# A nanobody against a Bacilli phosphoesterase

The target is a phosphoesterase from Bacilli, possibly a single domain of the full protein.

Target sequence: MEKKIAIISDIHGNHSALEAVFKEIDADPTIEHIYCLGDLIGIGYETNKVLNLLLSHDNVSYVMGNHDEAIIDILAGREPYSRKKEKEHHEWIAAHLDRKYLPFLLSLPTTLSAEYNGKHLFLIHYHLDERGTFLPVDYEPTDKKLDFLYRASNADIVCFGHHHVIHHFKTKKRLYLNPGSLGCYHKPLASYTILTIGNRGEMNIVFREVPYENKEFLQGYIRLNVPDSDYFLKTFHGNQHLKYL

The starting design is a 124-residue nanobody: DVQLVESGGGLVHPGGSLRLSCAASGRTSSINVMGWFRQAPGKDREFVAAIRVIRNKPYYADSVQGRFTISRDNDKNSVYLQMNSLKPEDTAVYYCAAHVPSDRGSPSYYFQYWGRGTQVTVSS

The predicted pose of the binder on its target:
């Protein structure tokens, strides 16, 4: 029997986008599981709504993203990785987080492995160095670089996020995919990916973009005085809020 | 399977200290976080403290921050909760808990493995 799974990443506190994606996923009963590659929160501000919606589904598995980790570190009174304006933003997010979600966020693993029809999936937010710290974003990824990074791995597919850019590399060793960002894009489109694994292990990847209403979400940055709003609206949303002025 | 056994509970006067221990056995290499929850009579179980196995990062509920310290030993099979400046409202059964990423969890129970609990009573 062929296996169909959904892969999402980098929701970044965008409940409107997540809701649209889950509506589409929930309409297909053949999708048996959802993998979230981290950064559930941070950047966007609909933190508690996103967490509530995620936890209303019992078929989602997660890995920890860097924004998720920064926020729980702040809640613990520790210095996050983020600095200056980004740290101020993370502090604002942490201050508005309902702490009932803390045990859930603490449970997010760094990596996950799964197997479907003899194919091994490896799920990670982004590539790690030998100390277990995320590597800097590589803006010029290649199949050769990825095979080197994962040279000790026996995975058939490596799924990662963080870069907010769709990646699809097929090598002699394996597939590498990034579904793109569900919550951050310069158009009102939310990204996710369907991975289908056939009975003989044949793998098919479909990258999807779901239209959603983003007006209230984008205007909320200003309405709620989210720290560094102009930066986030420009960098992660392509100044789409200007269309509504 | 993972088994968790708590010890170190007891009766103590307000302002006193106790140290709880939790020994893990079984398939312990898969644990990504261990922690402590507590339940007072007639109340819901509440989070107290947790430590993420990778890098031993500790996390605390607001009500215990600065008074309680969670730690893991070098063999990584035991966690401890040092409880200082105890108050009557800390009276509860304390449960050790662990999460394994490959196991199912529900929104109500993000931690799948639980000890039987150890009573802590803070009273004059």

Numbering runs sequentially along each chain and follows no antibody scheme. All structures and binding effects here are model predictions, not experimental results.

The nanobody sits against a helical face of the target. Its framework residues Phe37 and Phe47, with CDR3 residue Tyr110, gather around the target's Pro103. In CDR2, Tyr59 lies among the target's Ile72, Ala76, Arg78 and Leu106, while Lys57 forms salt bridges with the target's Glu69 and Asp73. Each round mutates the best design so far and is compared with it.

## The helical face

Round 1 makes Tyr59Leu. Besides its nonpolar contacts, the tyrosine hydrogen-bonds to the target's Asp73 and Arg78. By the model, the variant is much less likely to bind. Leucine touches the target's Ala76, Leu102 and Leu106 but forms neither hydrogen bond, and the binder's Phe47 loses the target's Leu106. A short aliphatic side chain probably cannot serve both the greasy and polar parts of this site.

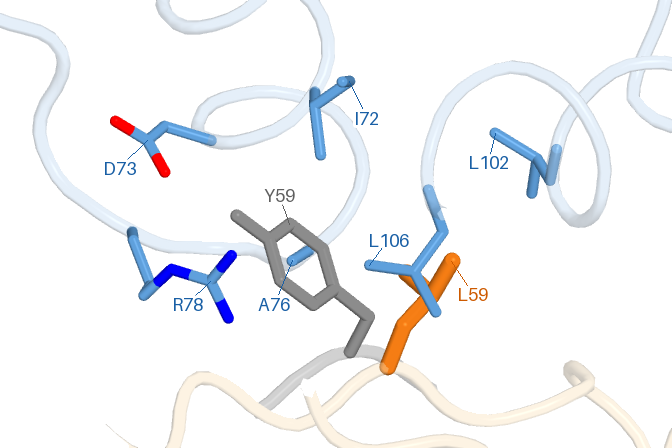
Tyr59Leu near Ile72, Asp73, Ala76, Arg78 and Leu106, with the old side chain gray, the new one orange and target residues blue. The close-ups each come from a single predicted structure, whose polar contacts are dashed; some don't hold up in repeat predictions, and the text doesn't count them.

Round 2 tries Tyr110Leu in CDR3, where the ring rests on the target's Pro103 and Phe104. The predicted effect is strongly negative. Leucine keeps no stable contact, which suggests that this patch needs the reach and flat face of a ring.

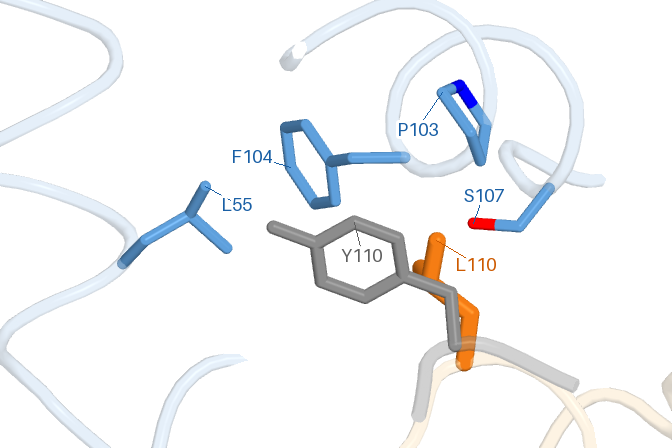
Tyr110Leu with the target's Leu55, Pro103, Phe104 and Ser107.

In round 3, Tyr59Phe removes only the hydroxyl from the residue that hydrogen-bonds to the target's Asp73 and Arg78. This is expected to hurt. Phenylalanine lies against the target's Leu75, Ala76, Leu102 and Leu106, without the polar links. The penalty is smaller than with leucine, so ring and hydroxyl probably both contribute.

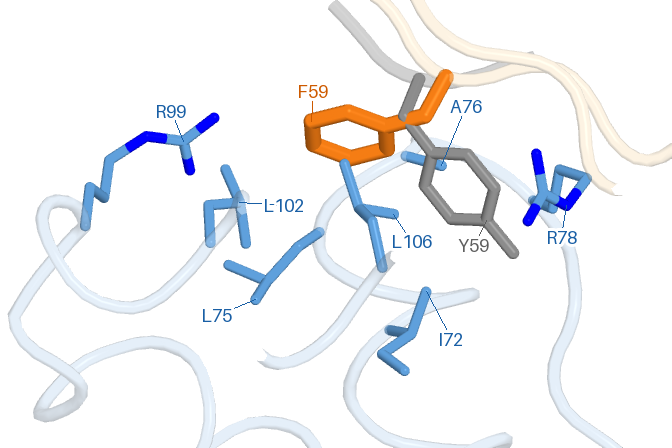
Tyr59Phe among the target's Ile72, Leu75, Ala76, Arg78, Leu102 and Leu106.

Round 4, Tyr59Arg, puts a positive charge in place of the same ring, between the target's Ile72, Arg78 and Leu106. Binding becomes far less likely in the model, which finds no reliable pose. A flexible cation may fit poorly among nonpolar residues and beside another arginine.

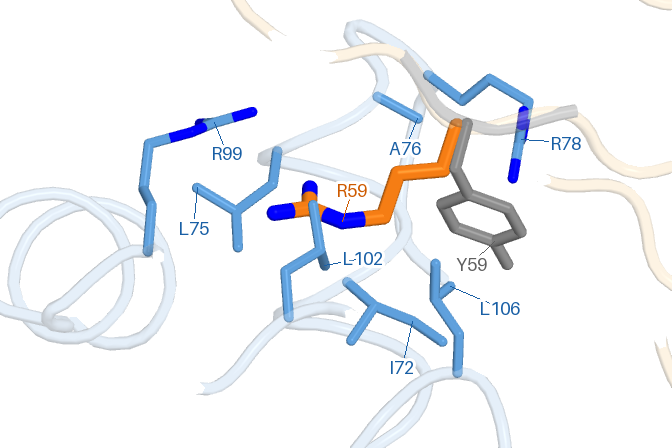
Tyr59Arg overlaid on the earlier pose, near the target's Ile72, Ala76, Arg78 and Leu106.

Round 5 pairs Asn32Trp with Tyr110Val. The CDR1 asparagine hydrogen-bonds to the backbone of the target's Ser107, and the tyrosine covers the target's Pro103 and Phe104. Together the mutations are expected to hurt badly, and the variant cannot be placed with confidence. Losing the ring could be enough, given round 2, so the tryptophan's own effect is unknown.

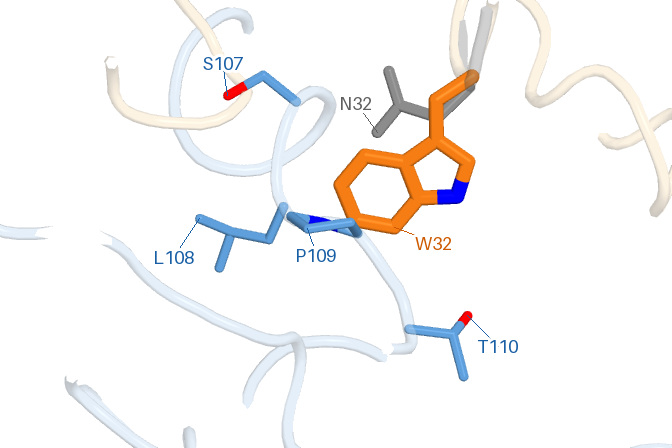
Asn32Trp overlaid on the earlier pose, beside the target's Ser107, Leu108, Pro109 and Thr110.

Round 6 tests Phe111Met, at a CDR3 residue that only grazes the target's Pro103. The model rates this variant much less likely to bind, and its placement is uncertain. So light a contact does not explain the result; the ring may help support CDR3 itself.

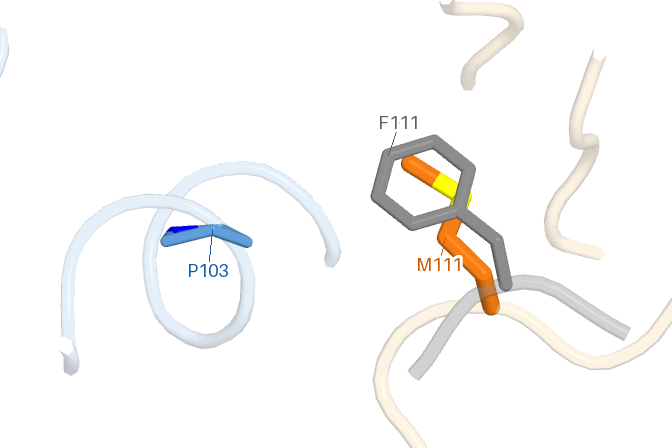
Phe111Met beside the target's Pro103.

Round 7 brings Ala50Met to CDR2, where alanine just brushes the target's Leu106. The predicted effect is negative. Methionine reaches the target's Pro103 and Leu106, and the binder's Arg104 gains a salt bridge to the target's Asp58, but Tyr59 loses its hydrogen bonds. The added bulk may displace more valuable interactions than it creates. None of the mutations up to here is kept.

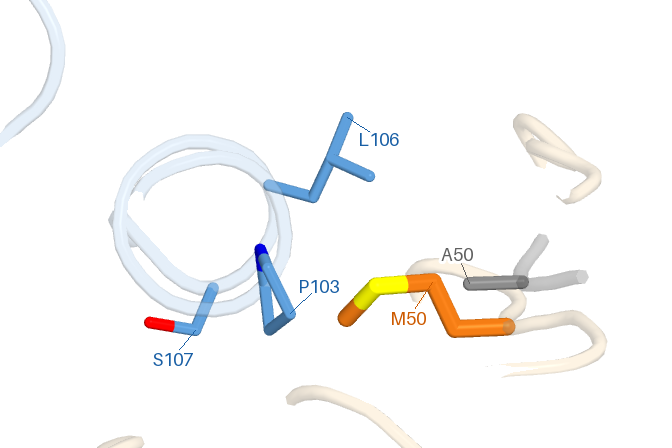
Ala50Met with the target's Pro103, Leu106 and Ser107.

## The loops and the target's strands

Round 8 introduces Gly105Thr at a CDR3 position with no consistent target contact. The variant is more likely to bind, by the model, and becomes the best design so far. Threonine has no stable contact either, so the interface offers no direct explanation. Replacing a flexible glycine may narrow the shapes the loop can adopt.

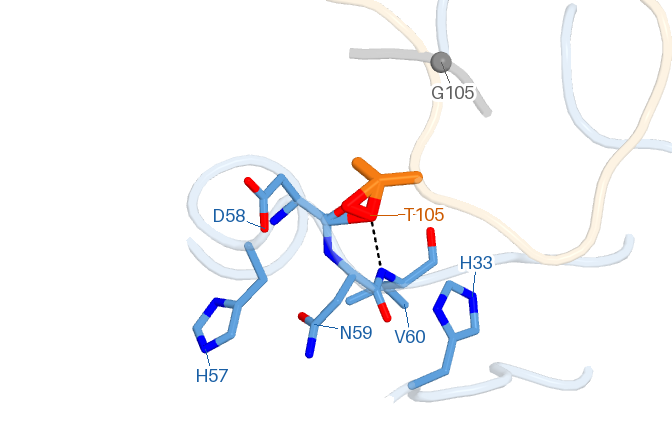
Gly105Thr, with the old binder overlaid on the new pose, near the target's His33, His57, Asp58, Asn59 and Val60.

Round 9 combines Ser30Asn in CDR1 with Val100Ile in CDR3; neither original residue holds a contact with the target. The pair is expected to help, and both are carried forward. The new side chains also stay clear of the target. Any benefit is presumably indirect and cannot be assigned to either mutation alone.

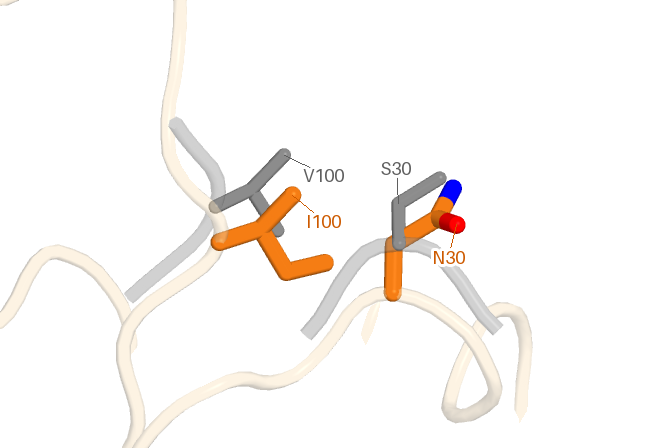
Ser30Asn and Val100Ile, with no target residue close enough to be drawn.

Round 10 makes Asp103Ser. In the best design so far, this CDR3 residue lies along the target's strands, its backbone hydrogen-bonded to His33, Tyr35 and Ser61, and it touches the target's Ala114. The predicted effect is strongly positive, and serine is kept. It preserves those contacts and adds a hydrogen bond to the backbone of the target's Ser113. Nearby, the binder's Ser102 and Ser106 gain hydrogen bonds to the target's Ser61 and Asp58, respectively. A small, neutral hydroxyl probably settles against the strands more easily than a carboxylate, letting the surrounding loop draw close.

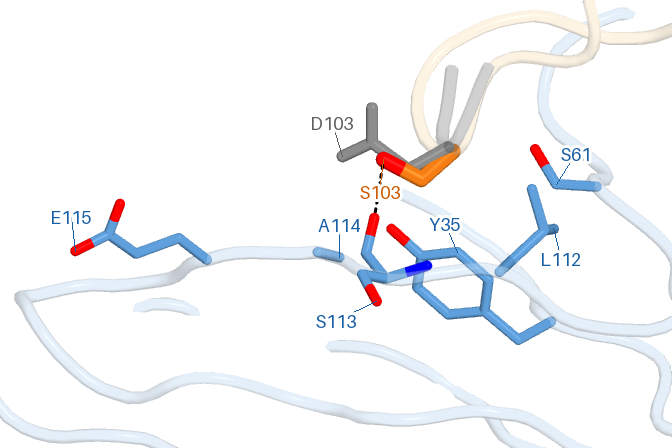
Asp103Ser with the target's Tyr35, Ser61, Ser113 and Ala114.

## CDR2 and the length of CDR3

Round 11 joins Arg52Lys with Thr105Gly. The CDR2 arginine now forms a salt bridge with the target's Glu69, leans on Leu106 and hydrogen-bonds to the target backbone at Leu106 and Leu108. The threonine's backbone now bonds to the target's Ser61. The combination is expected to hurt and is dropped. Lysine retains the backbone bonds but loses the salt bridge and the packing, while glycine merely skims the target's His33. Either could be responsible, though the result agrees with the preference for threonine in round 8.

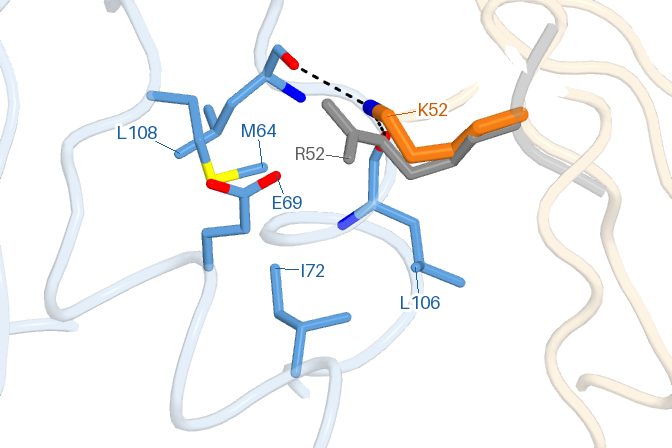
Arg52Lys among the target's Met64, Glu69, Ile72, Leu106 and Leu108.

Round 12 takes Arg52Lys together with Phe111Val. The arginine links the target's Glu69 and Leu106, and the phenylalanine now sits against the target's Pro103. By the model, binding is far less likely, so neither is kept. Lysine again misses Glu69, valine makes no lasting contact, and the binder's Ser103, Arg104 and Ser106 lose hydrogen bonds. This fits a supporting role for the Phe111 ring, as in round 6, although the lysine's share cannot be separated.

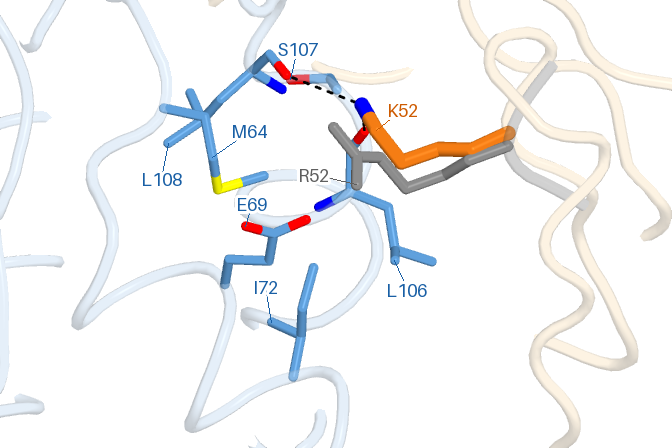
Arg52Lys beside the target's Glu69, Leu106, Ser107 and Leu108.

Round 13 tries Ser103Asn and Tyr109Arg. The serine is bonded into the target's strands, and the tyrosine nestles against the target's Leu55, Lys100 and Tyr101. The predicted effect is large and negative, and the pair is discarded. Asparagine keeps only a backbone bond to the target's His33 and contact with Tyr35; arginine holds on to nothing. Asparagine may be too large here, as aspartate may have been, and arginine may be repelled by the target's Lys100, but neither is tested alone.

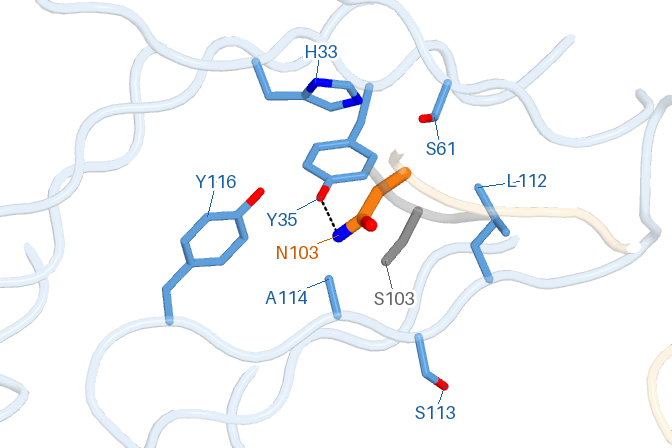
Ser103Asn with the target's His33, Tyr35, Ser61, Ser113 and Ala114.

In round 14, Pro101Ile replaces a CDR3 proline that rests on the target's Pro109. The mutation is expected to hurt considerably and is set aside. Isoleucine keeps that contact, yet the binder's Val33 loses the target's Leu106 and Ser107, and Arg52 loses its salt bridge. Proline's constrained backbone probably helps position the wider interface.

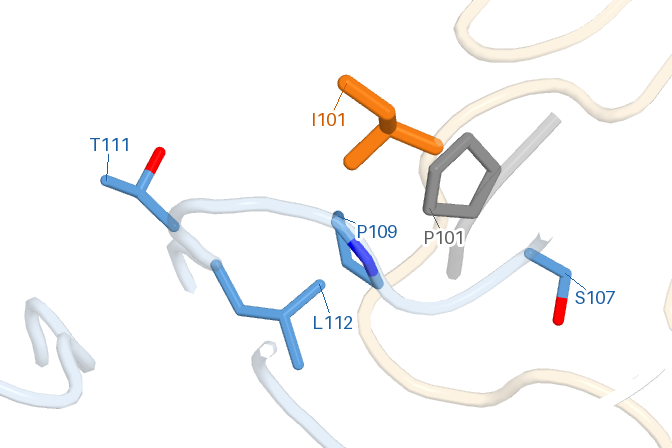
Pro101Ile near the target's Ser107, Pro109, Thr111 and Leu112.

Round 15 tests Ser106Phe, where the serine hydrogen-bonds to the target backbone at Asp58, Asn59 and Val60. The model finds the variant much less likely to bind, and serine stays. Phenylalanine only glances off the target's Asp58, and the same Val33 and Arg52 contacts disappear. This turn of the target seems to need a compact polar partner.

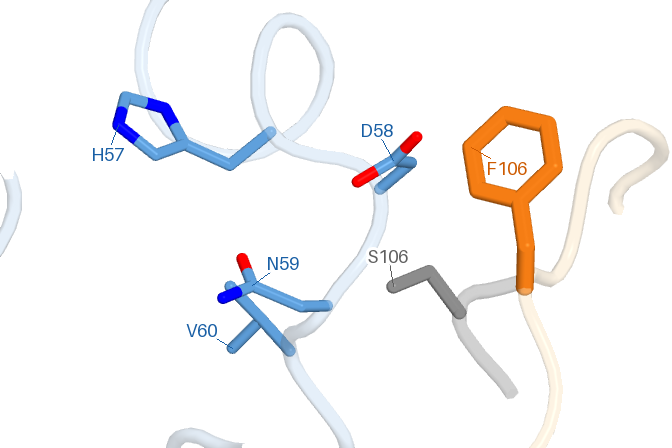
Ser106Phe beside the target's His57, Asp58, Asn59 and Val60.

## The whole interface

The best design overall comes from round 10 and carries Ser30Asn, Val100Ile, Asp103Ser and Gly105Thr. By the model it is far more likely to bind than the starting design, and its interface is predicted with confidence.

Final sequence: DVQLVESGGGLVHPGGSLRLSCAASGRTSNINVMGWFRQAPGKDREFVAAIRVIRNKPYYADSVQGRFTISRDNDKNSVYLQMNSLKPEDTAVYYCAAHIPSSRTSPSYYFQYWGRGTQVTVSS

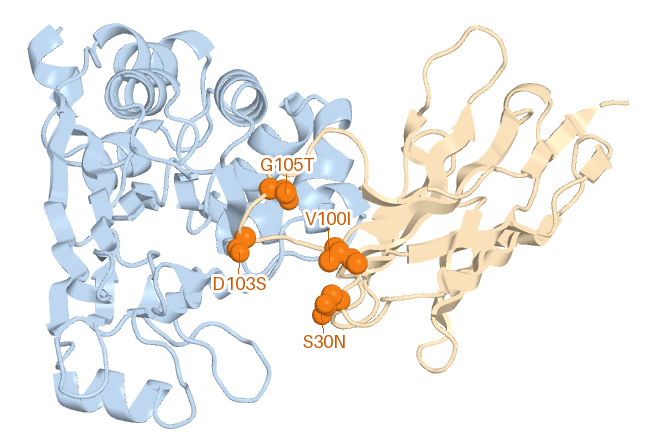
The final complex, with the target pale blue, the binder pale orange and side chains that differ from the start shown as orange spheres.

On the helical face, the predictions favor aromatic side chains and a few well-placed polar groups. Binder Tyr59 supplies both nonpolar packing and hydrogen bonds to the target's Asp73 and Arg78. Phe37, Phe47 and Phe111 surround the target's Pro103. Tyr110 is also favored over leucine, although it is not among the final design's steady contacts. Arg52 and Lys57 meet the target's acidic Glu69, and Tyr109 covers the target's Leu55, though the cases for Arg52 and Tyr109 rest on paired mutations and Lys57 is untested.

Along the target's strands and neighboring turn, the predictions favor small, neutral hydrogen-bonding residues, Ser103 and Ser106, in a CDR3 probably shaped by Pro101 and Thr105. They argue against replacing the aromatic rings, adding bulk at binder positions 50 or 106, placing an acid at 103, or giving up the proline at 101.